A binder at this site on the HTH hxlR-type domain-containing protein faced a mixed chemical problem. Arginines and glutamates, which are costly to pull out of water without a polar partner, shared the surface with valines and aromatic rings, which generally prefer to be covered. A helical minibinder of 77 residues had to accommodate both.

The target sequence: MKDNISGCSVEEAMTVLGGRWRMLIISFLLEKPMRFNELRRAIPNISQRMLTLELRFLEEEGLILREVYAQVPVKVEYSITAEGQKLNKLVNTLQEVGLWLKSR

The starting binder: SDLDDLPDPEYAVVQTALKNISKEKDEKLKRKIRKKLRKLGKMGDPENLVKIVEASRKVKAGKMSVKEFSDVLDKLL

Structure prediction before any mutation:
């Protein structure tokens, strides 16, 4: 049972994309595929547990892909999906807003 | 989830394997396999992780049964 109390499209977007980390993770993966520890280095304030949970959520939503390469040691790589690519303009807009907010 | 404590890549391997056997109808067998995968993930042996991924892909391709997959895991434990 899903409840959209406001009916606002912004609320729907925030249900999936909201939080401190999701759009930041997406912004890095829009540039190139990355391994878990590469993402941790790019986002030094995120805990390992939180990064794990956010990646699982984004994968479940179909916005990123997790690939496992059967080699020794196992290689795991995250990449943006075709659906996730649709978020590129939003990332650009968020970057512009971030620069404005930082300059205040 | 009882898998949240696994680090990458152990978590990714275990979740891939669970996804590849998800069509199995025997829920008791799936629960047993989940427990075995959790133990193997915690052990973190790099060569075992590769064997798990490879075997689970054979299950997805129809080249190995889920019961045979369970037996593969037993040999790794």
């Amino acid at each position: 049972m899903k409840d959209n109390i406001s009916g606002c499209s912004v609320e729907e977007a925030m249900t999936v994309l909201g939080g401190r980390w999701r759009m930041l993770i997406i912004s890095f993966l829009l540039e190139k595929p990355m391994r878990f520890n590469e993402l941790r280095r790019a986002i030094p304030n995120i805990s390992q547990r939180m990064l794990t949970l956010e990646l699982r959520f984004l994968e479940e939503e179909g916005l990123i892909l997790r690939e496992v390469y059967a080699q020794v040691p196992v290689k795991v790589e995250y990449s943006i999906t075709a659906e996730g690519q649709k978020l590129n303009k939003l990332v650009n807009t968020l970057q512009e807003v971030g620069l404005w907010l930082k300059s205040r | 989830s009882d898998l949240d404590d696994l680090p990458d890549p152990e978590y990714a391997v275990v979740q891939t394997a669970l996804k590849n056997i998800s069509k199995e109808k025997d829920e008791k067998l799936k629960r047993k396999i989940r427990k075995k995968l959790r133990k193997l993930g915690k052990m973190g042996d790099p060569e075992n992780l590769v064997k798990i991924v490879e075997a689970s892909r054979k299950v997805k391709a129809g080249k190995m049964s889920v019961k045979e997959f369970s037996d593969v895991l037993d040999k790794l434990l």

Every structure and binding effect described here was computed, and none was measured. The starting design could not be placed on the target with any confidence. Each trial made one or more substitutions in the running best and was judged against it.

Trial 1 combined Q15E and K19Y in the binder's first helix, and the pair was predicted to be very helpful. The binder now took up a well-defined position. Its E15 rested against target T52 and formed salt bridges with R56 and R66, while its Y19 lay against target R56, E59, E60 and R66, hydrogen bonding to E60. Adding a negative charge and removing a positive one plausibly suited these arginines, although the credit could not be divided between the substitutions. Both were carried forward.

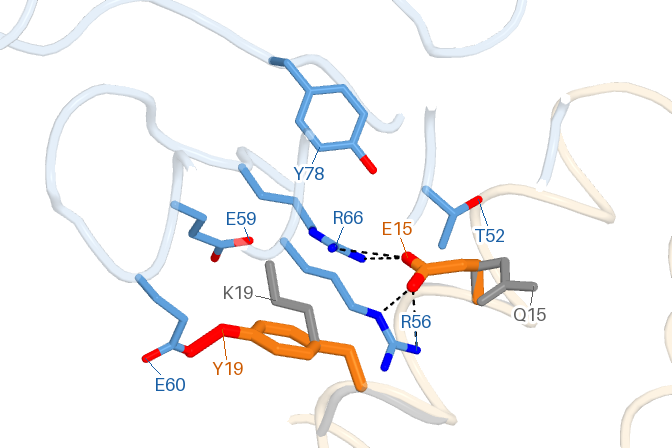
Q15E and K19Y near target T52, R56, E59, E60 and R66, with the old binder laid onto the new pose, old side chains in gray, new ones in orange and target residues in blue. In every panel, a dashed line is a polar contact in that particular model; the text counts only contacts that most of the models share.

In trial 2, V53I in the third helix was predicted to be very harmful. Binder V53 had nestled against target V68 and V74, but with isoleucine no reliable binding arrangement emerged. Isoleucine is also hydrophobic and only one carbon larger, so the result suggested a close fit with little room to spare. Valine stayed.

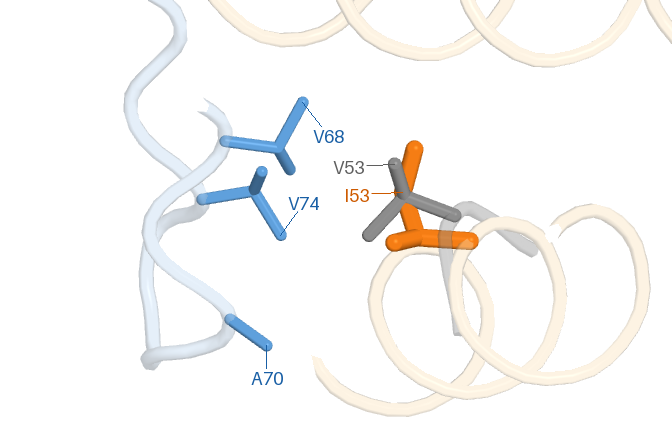
V53I beside target V68, A70 and V74.

Trial 3 made E15G in the first helix, a substitution predicted to be severely harmful. It removed the side chain that had touched target T52 and paired with R56 and R66, and the binder's placement became uncertain. Losing those salt bridges was a likely cause, though glycine's flexibility could also have weakened the helix. The running best kept E15.

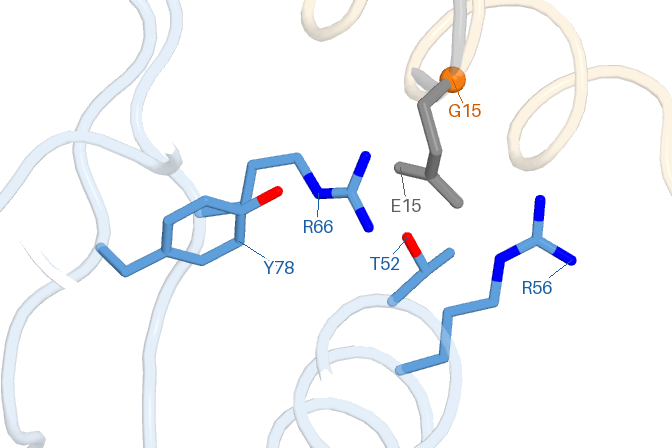
E15G laid onto the earlier design's pose, with target T52, R56, R66 and Y78.

Y11E, also in the first helix, was predicted to be highly harmful in trial 4 and was discarded. Binder Y11 had leaned on target F36 and Q48 and hydrogen bonded to T52, whereas the variant could not be confidently positioned. A short, charged glutamate was probably a poor replacement for a broad ring beside the target's phenylalanine.

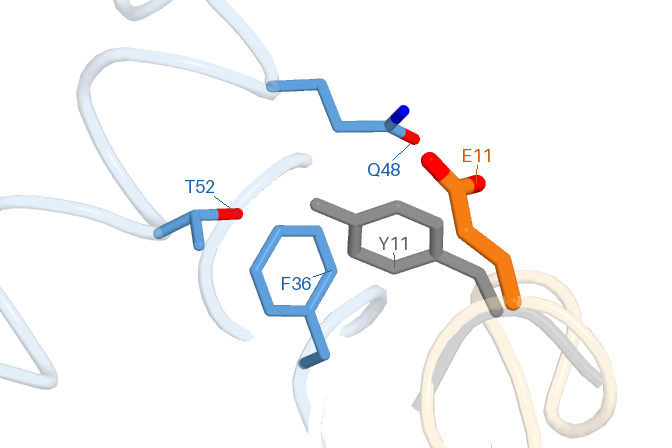
Y11E overlaid on the earlier design's pose, near target F36, Q48 and T52.

Trial 5 introduced V50H in the third helix and was predicted to be very harmful. Binder V50 had sat against A70, Q71 and V74 in a target loop, and with histidine there was no dependable model of the complex. That largely nonpolar loop seemed to suit a compact hydrophobic side chain better than a bulkier, polar ring. V50 was retained.

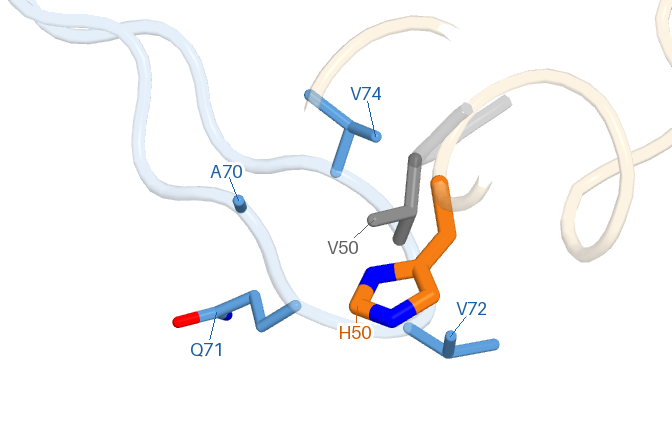
V50H next to target A70, Q71, V72 and V74.

For trial 6 the substitution was Y11H, predicted to be strongly harmful. The tyrosine's contacts with target F36, Q48 and T52 again gave way to an unresolved placement. Histidine is aromatic and can hydrogen bond, but it is smaller and more polar. Together with Y11E, this suggested that tyrosine's reach and packing surface mattered, and Y11 stayed.

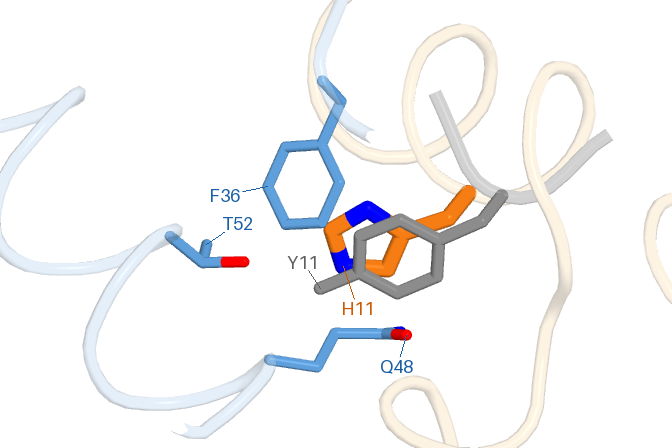
Y11H with target F36, Q48 and T52.

Trial 7 paired Y19L in the first helix with R38K in the second, a combination predicted to be very harmful. Binder Y19 had engaged target R56, E59, E60 and R66, while binder R38 had made no consistent contact. The variant found no convincing position. Loss of the tyrosine's ring and its hydrogen bond to E60 was the likelier explanation, but an effect of R38K could not be excluded. Neither was kept.

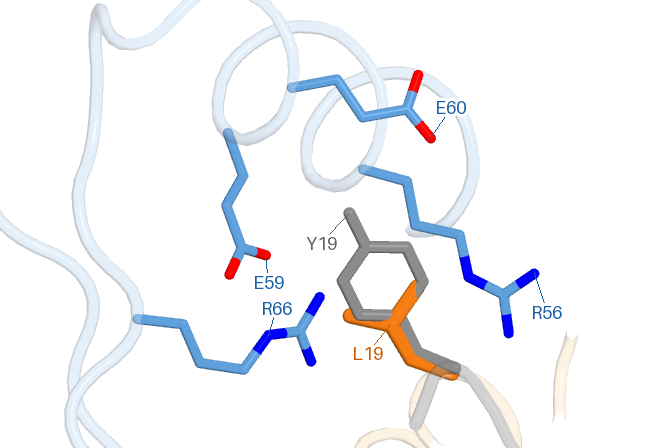
Y19L among target R56, E59, E60 and R66.

In trial 8, P9N near the beginning of the first helix was predicted to be helpful. The proline had only grazed target V74, and the asparagine only brushed target N37. More happened nearby: the backbone of binder L6 gained a hydrogen bond to target Q48, and binder D8 gained packing on target F36 and a salt bridge with R40. Meanwhile, binder T16 lost its packing on target R66, as did Y19 on E59 and R66. Replacing the rigid proline may have let this end of the helix settle more favorably. N9 joined the running best.

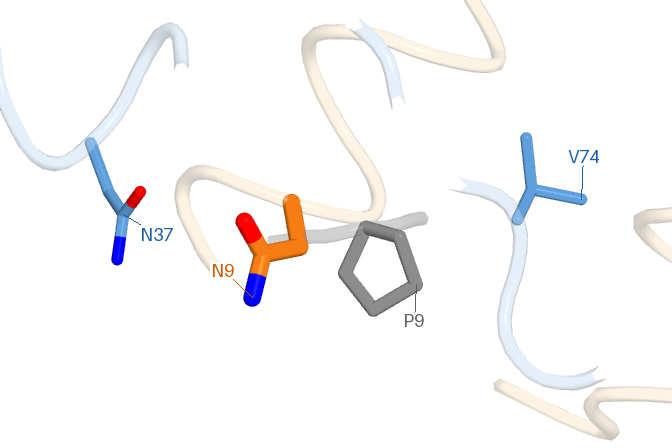
P9N alongside target N37 and V74.

S1D, in the loop at the binder's amino terminus, was predicted to be helpful in trial 9. Serine had had no lasting contact with the target, whereas aspartate lay against target R49. Binder Y19 also recovered its packing on target E59 and R66, and binder V53 reached target A70. Attraction between opposite charges may have contributed, although no salt bridge to R49 was modelled. D1 was carried forward.

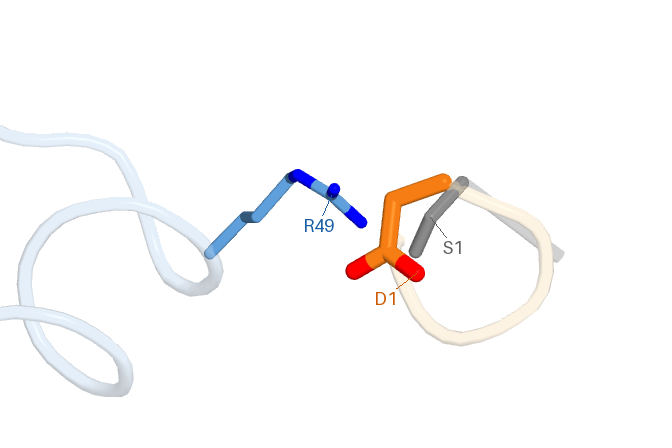
S1D beside target R49.

Trial 10 changed the same position with D1H, which was predicted to be harmful. Histidine barely reached target R49, where aspartate had packed. Farther away, binder E15 lost its salt bridge with target R66, and binder V53 lost contact with target A70. Like serine, a mostly neutral histidine presumably offered the arginine less attraction than an acid did, so D1 remained.

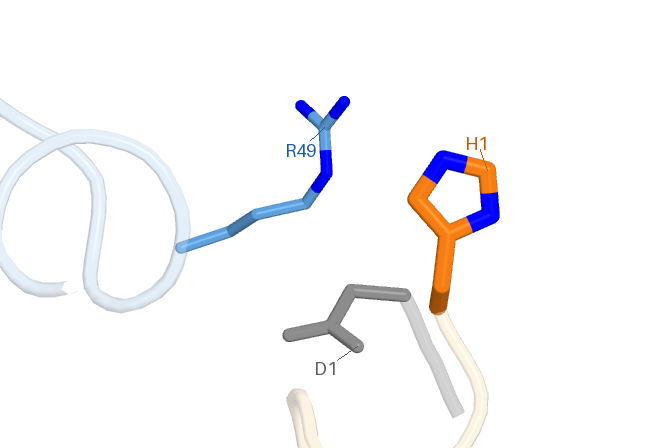
D1H near target R49.

In trial 11, E47I in the third helix was predicted to be harmless, with no clear benefit. Binder E47 had only skimmed target V72, and isoleucine made no persistent contact. The position appeared too peripheral for even a switch from charged to hydrophobic to matter much. The running best was unchanged.

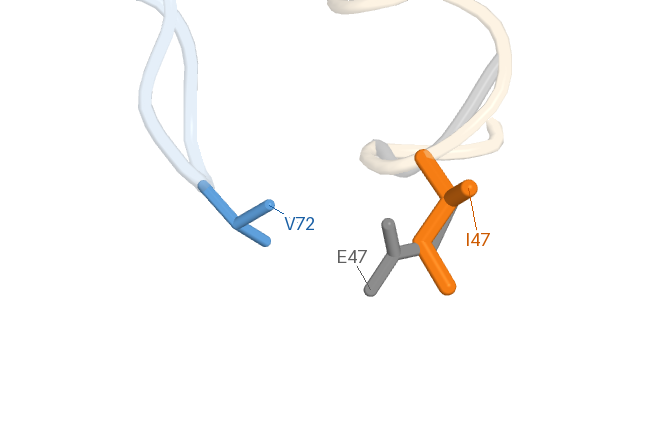
E47I shown with target V72.

Trial 12 tested Y19Q in the first helix, and it was predicted to be harmful. Tyrosine had covered target R56, E59 and R66 and hydrogen bonded to E60. Glutamine still packed against R56 but hydrogen bonded to E59 and R66 instead. Binder E15 also lost its salt bridge to target R66, and binder V53 its packing on target A70. The new hydrogen bonds apparently could not make up for a flat ring lying across long, charged side chains, and Y19 was kept.

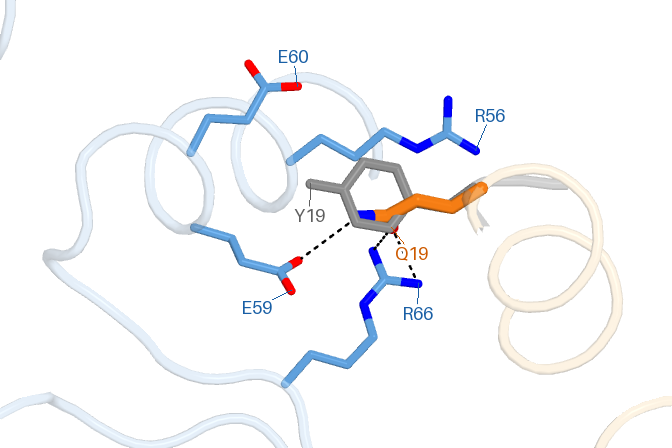
Y19Q among target R56, E59, E60 and R66.

L49E, the third-helix substitution of trial 13, was predicted to be harmful and was set aside. Leucine and glutamate alike made only glancing contact with target V74, so the local contacts did not explain the result. Elsewhere, binder T16 gained packing on target V68, but binder Y19 lost its hydrogen bond to target E60 and its packing on E59 and R66. The new charge might have disturbed how the binder's own helices fitted together.

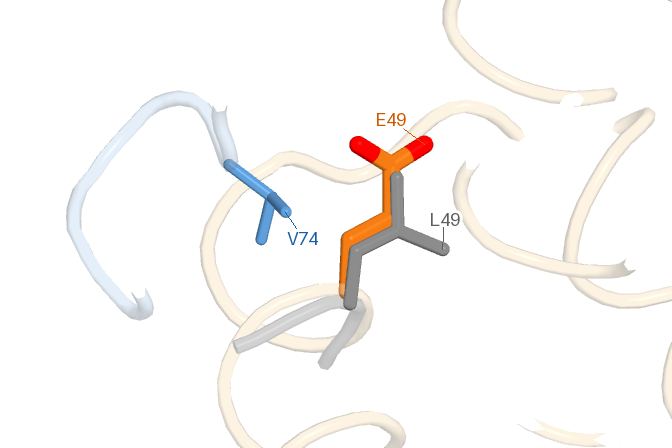
L49E next to target V74.

Trial 14 placed T16W in the first helix and was predicted to be harmless, leaving the design about level with the running best. Threonine had packed against and hydrogen bonded to target R66. Tryptophan gave up that bond but covered both R66 and V68, and binder N9 gained a hydrogen bond to the backbone of target V74. However, binder D1 lost its packing on target R49, as did Y19 on E59 and R66. Gains and losses seemed to cancel, and T16 stayed.

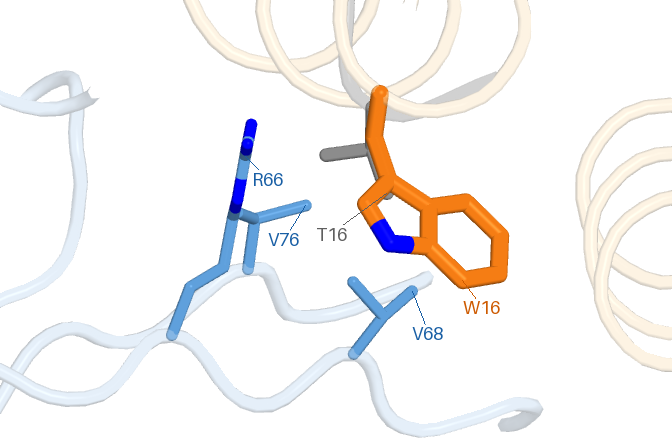
T16W with target R66, V68 and V76.

In trial 15, D4R and L6A in the binder's opening loop were together predicted to be very harmful. Binder D4 had lightly touched target Q48, and the L6 backbone had hydrogen bonded to it, but the variant had no trustworthy placement. Those contacts explained little, since alanine can make the same backbone bond. The charge reversal may have been unwelcome near an arginine-rich surface, or leucine may have supported the loop's shape. Both substitutions were dropped.

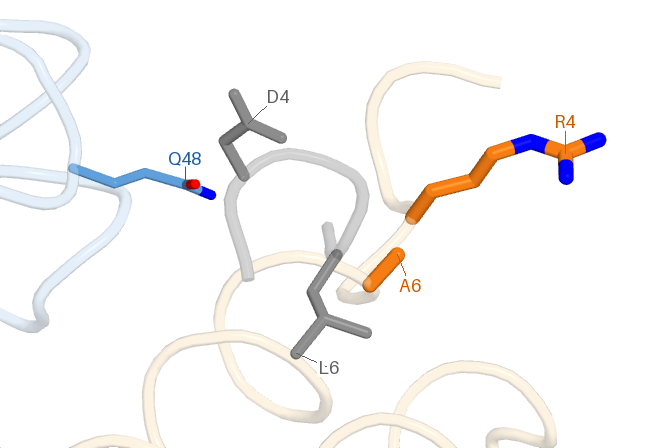
D4R and L6A laid onto the earlier design's pose, near target Q48.

Trial 16 combined E15F in the first helix with R57P in the third, and the pair was predicted to be severely harmful. Phenylalanine still touched target T52 but could not form salt bridges with R56 and R66. Binder R57 had hydrogen bonded to the backbone of target V68, whereas proline, which tends to disrupt helices, held no regular contact. Binder N9 gained a hydrogen bond to the target's V74 backbone and binder Y11 gained packing on T52, but binder D8 stopped packing on target R40, and binder Y19 lost its E60 hydrogen bond and R66 packing. Either substitution could have done the damage, and neither was adopted.

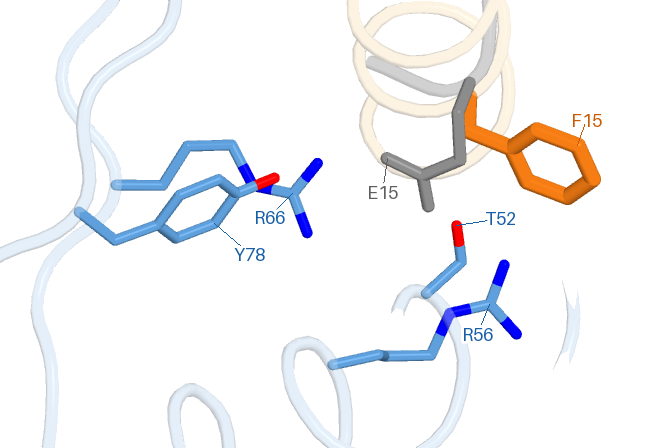
E15F near target T52, R56, R66 and Y78.

The best design overall was the one from trial 9, carrying S1D, P9N, Q15E and K19Y. It was predicted to be far better than the start, with a confidently modelled interface.

Its sequence: DDLDDLPDNEYAVVETALYNISKEKDEKLKRKIRKKLRKLGKMGDPENLVKIVEASRKVKAGKMSVKEFSDVLDKLL

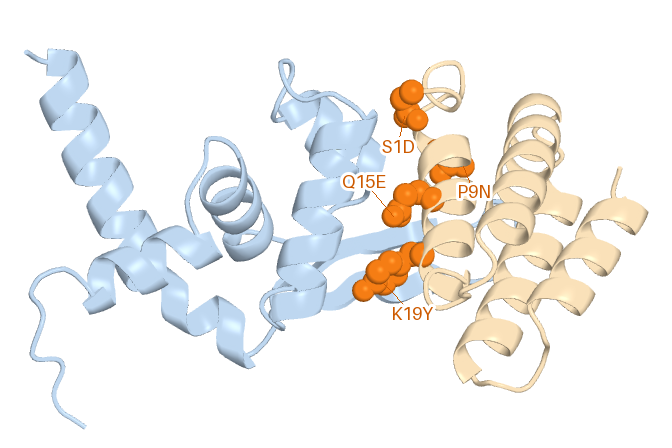
The whole final complex, with the target in pale blue, the binder in pale orange and the side chains changed by S1D, P9N, Q15E and K19Y as orange spheres.

The predictions favored a binder whose first helix met the target's charged and aromatic residues with acids and rings. Binder E15 paired with target R56 and R66, and binder D8 with target R40, though D8 was never varied. Tyrosine was preferred at binder position 11, beside target F36, and at position 19, where it spanned charged side chains and hydrogen bonded to target E60. Toward the binder's amino terminus, aspartate was favored at position 1, near target R49, and asparagine over proline at position 9.

On the third helix, the predictions favored compact valines at binder positions 50 and 53, against the target stretch from V68 to V74, with binder R57 reaching the V68 backbone. Binder positions 16 and 47 each tolerated the replacement tried. The changes to avoid, by these predictions, were enlarging either valine, trading either tyrosine for a smaller side chain, removing the acid at position 1 or 15, and putting one in place of binder L49.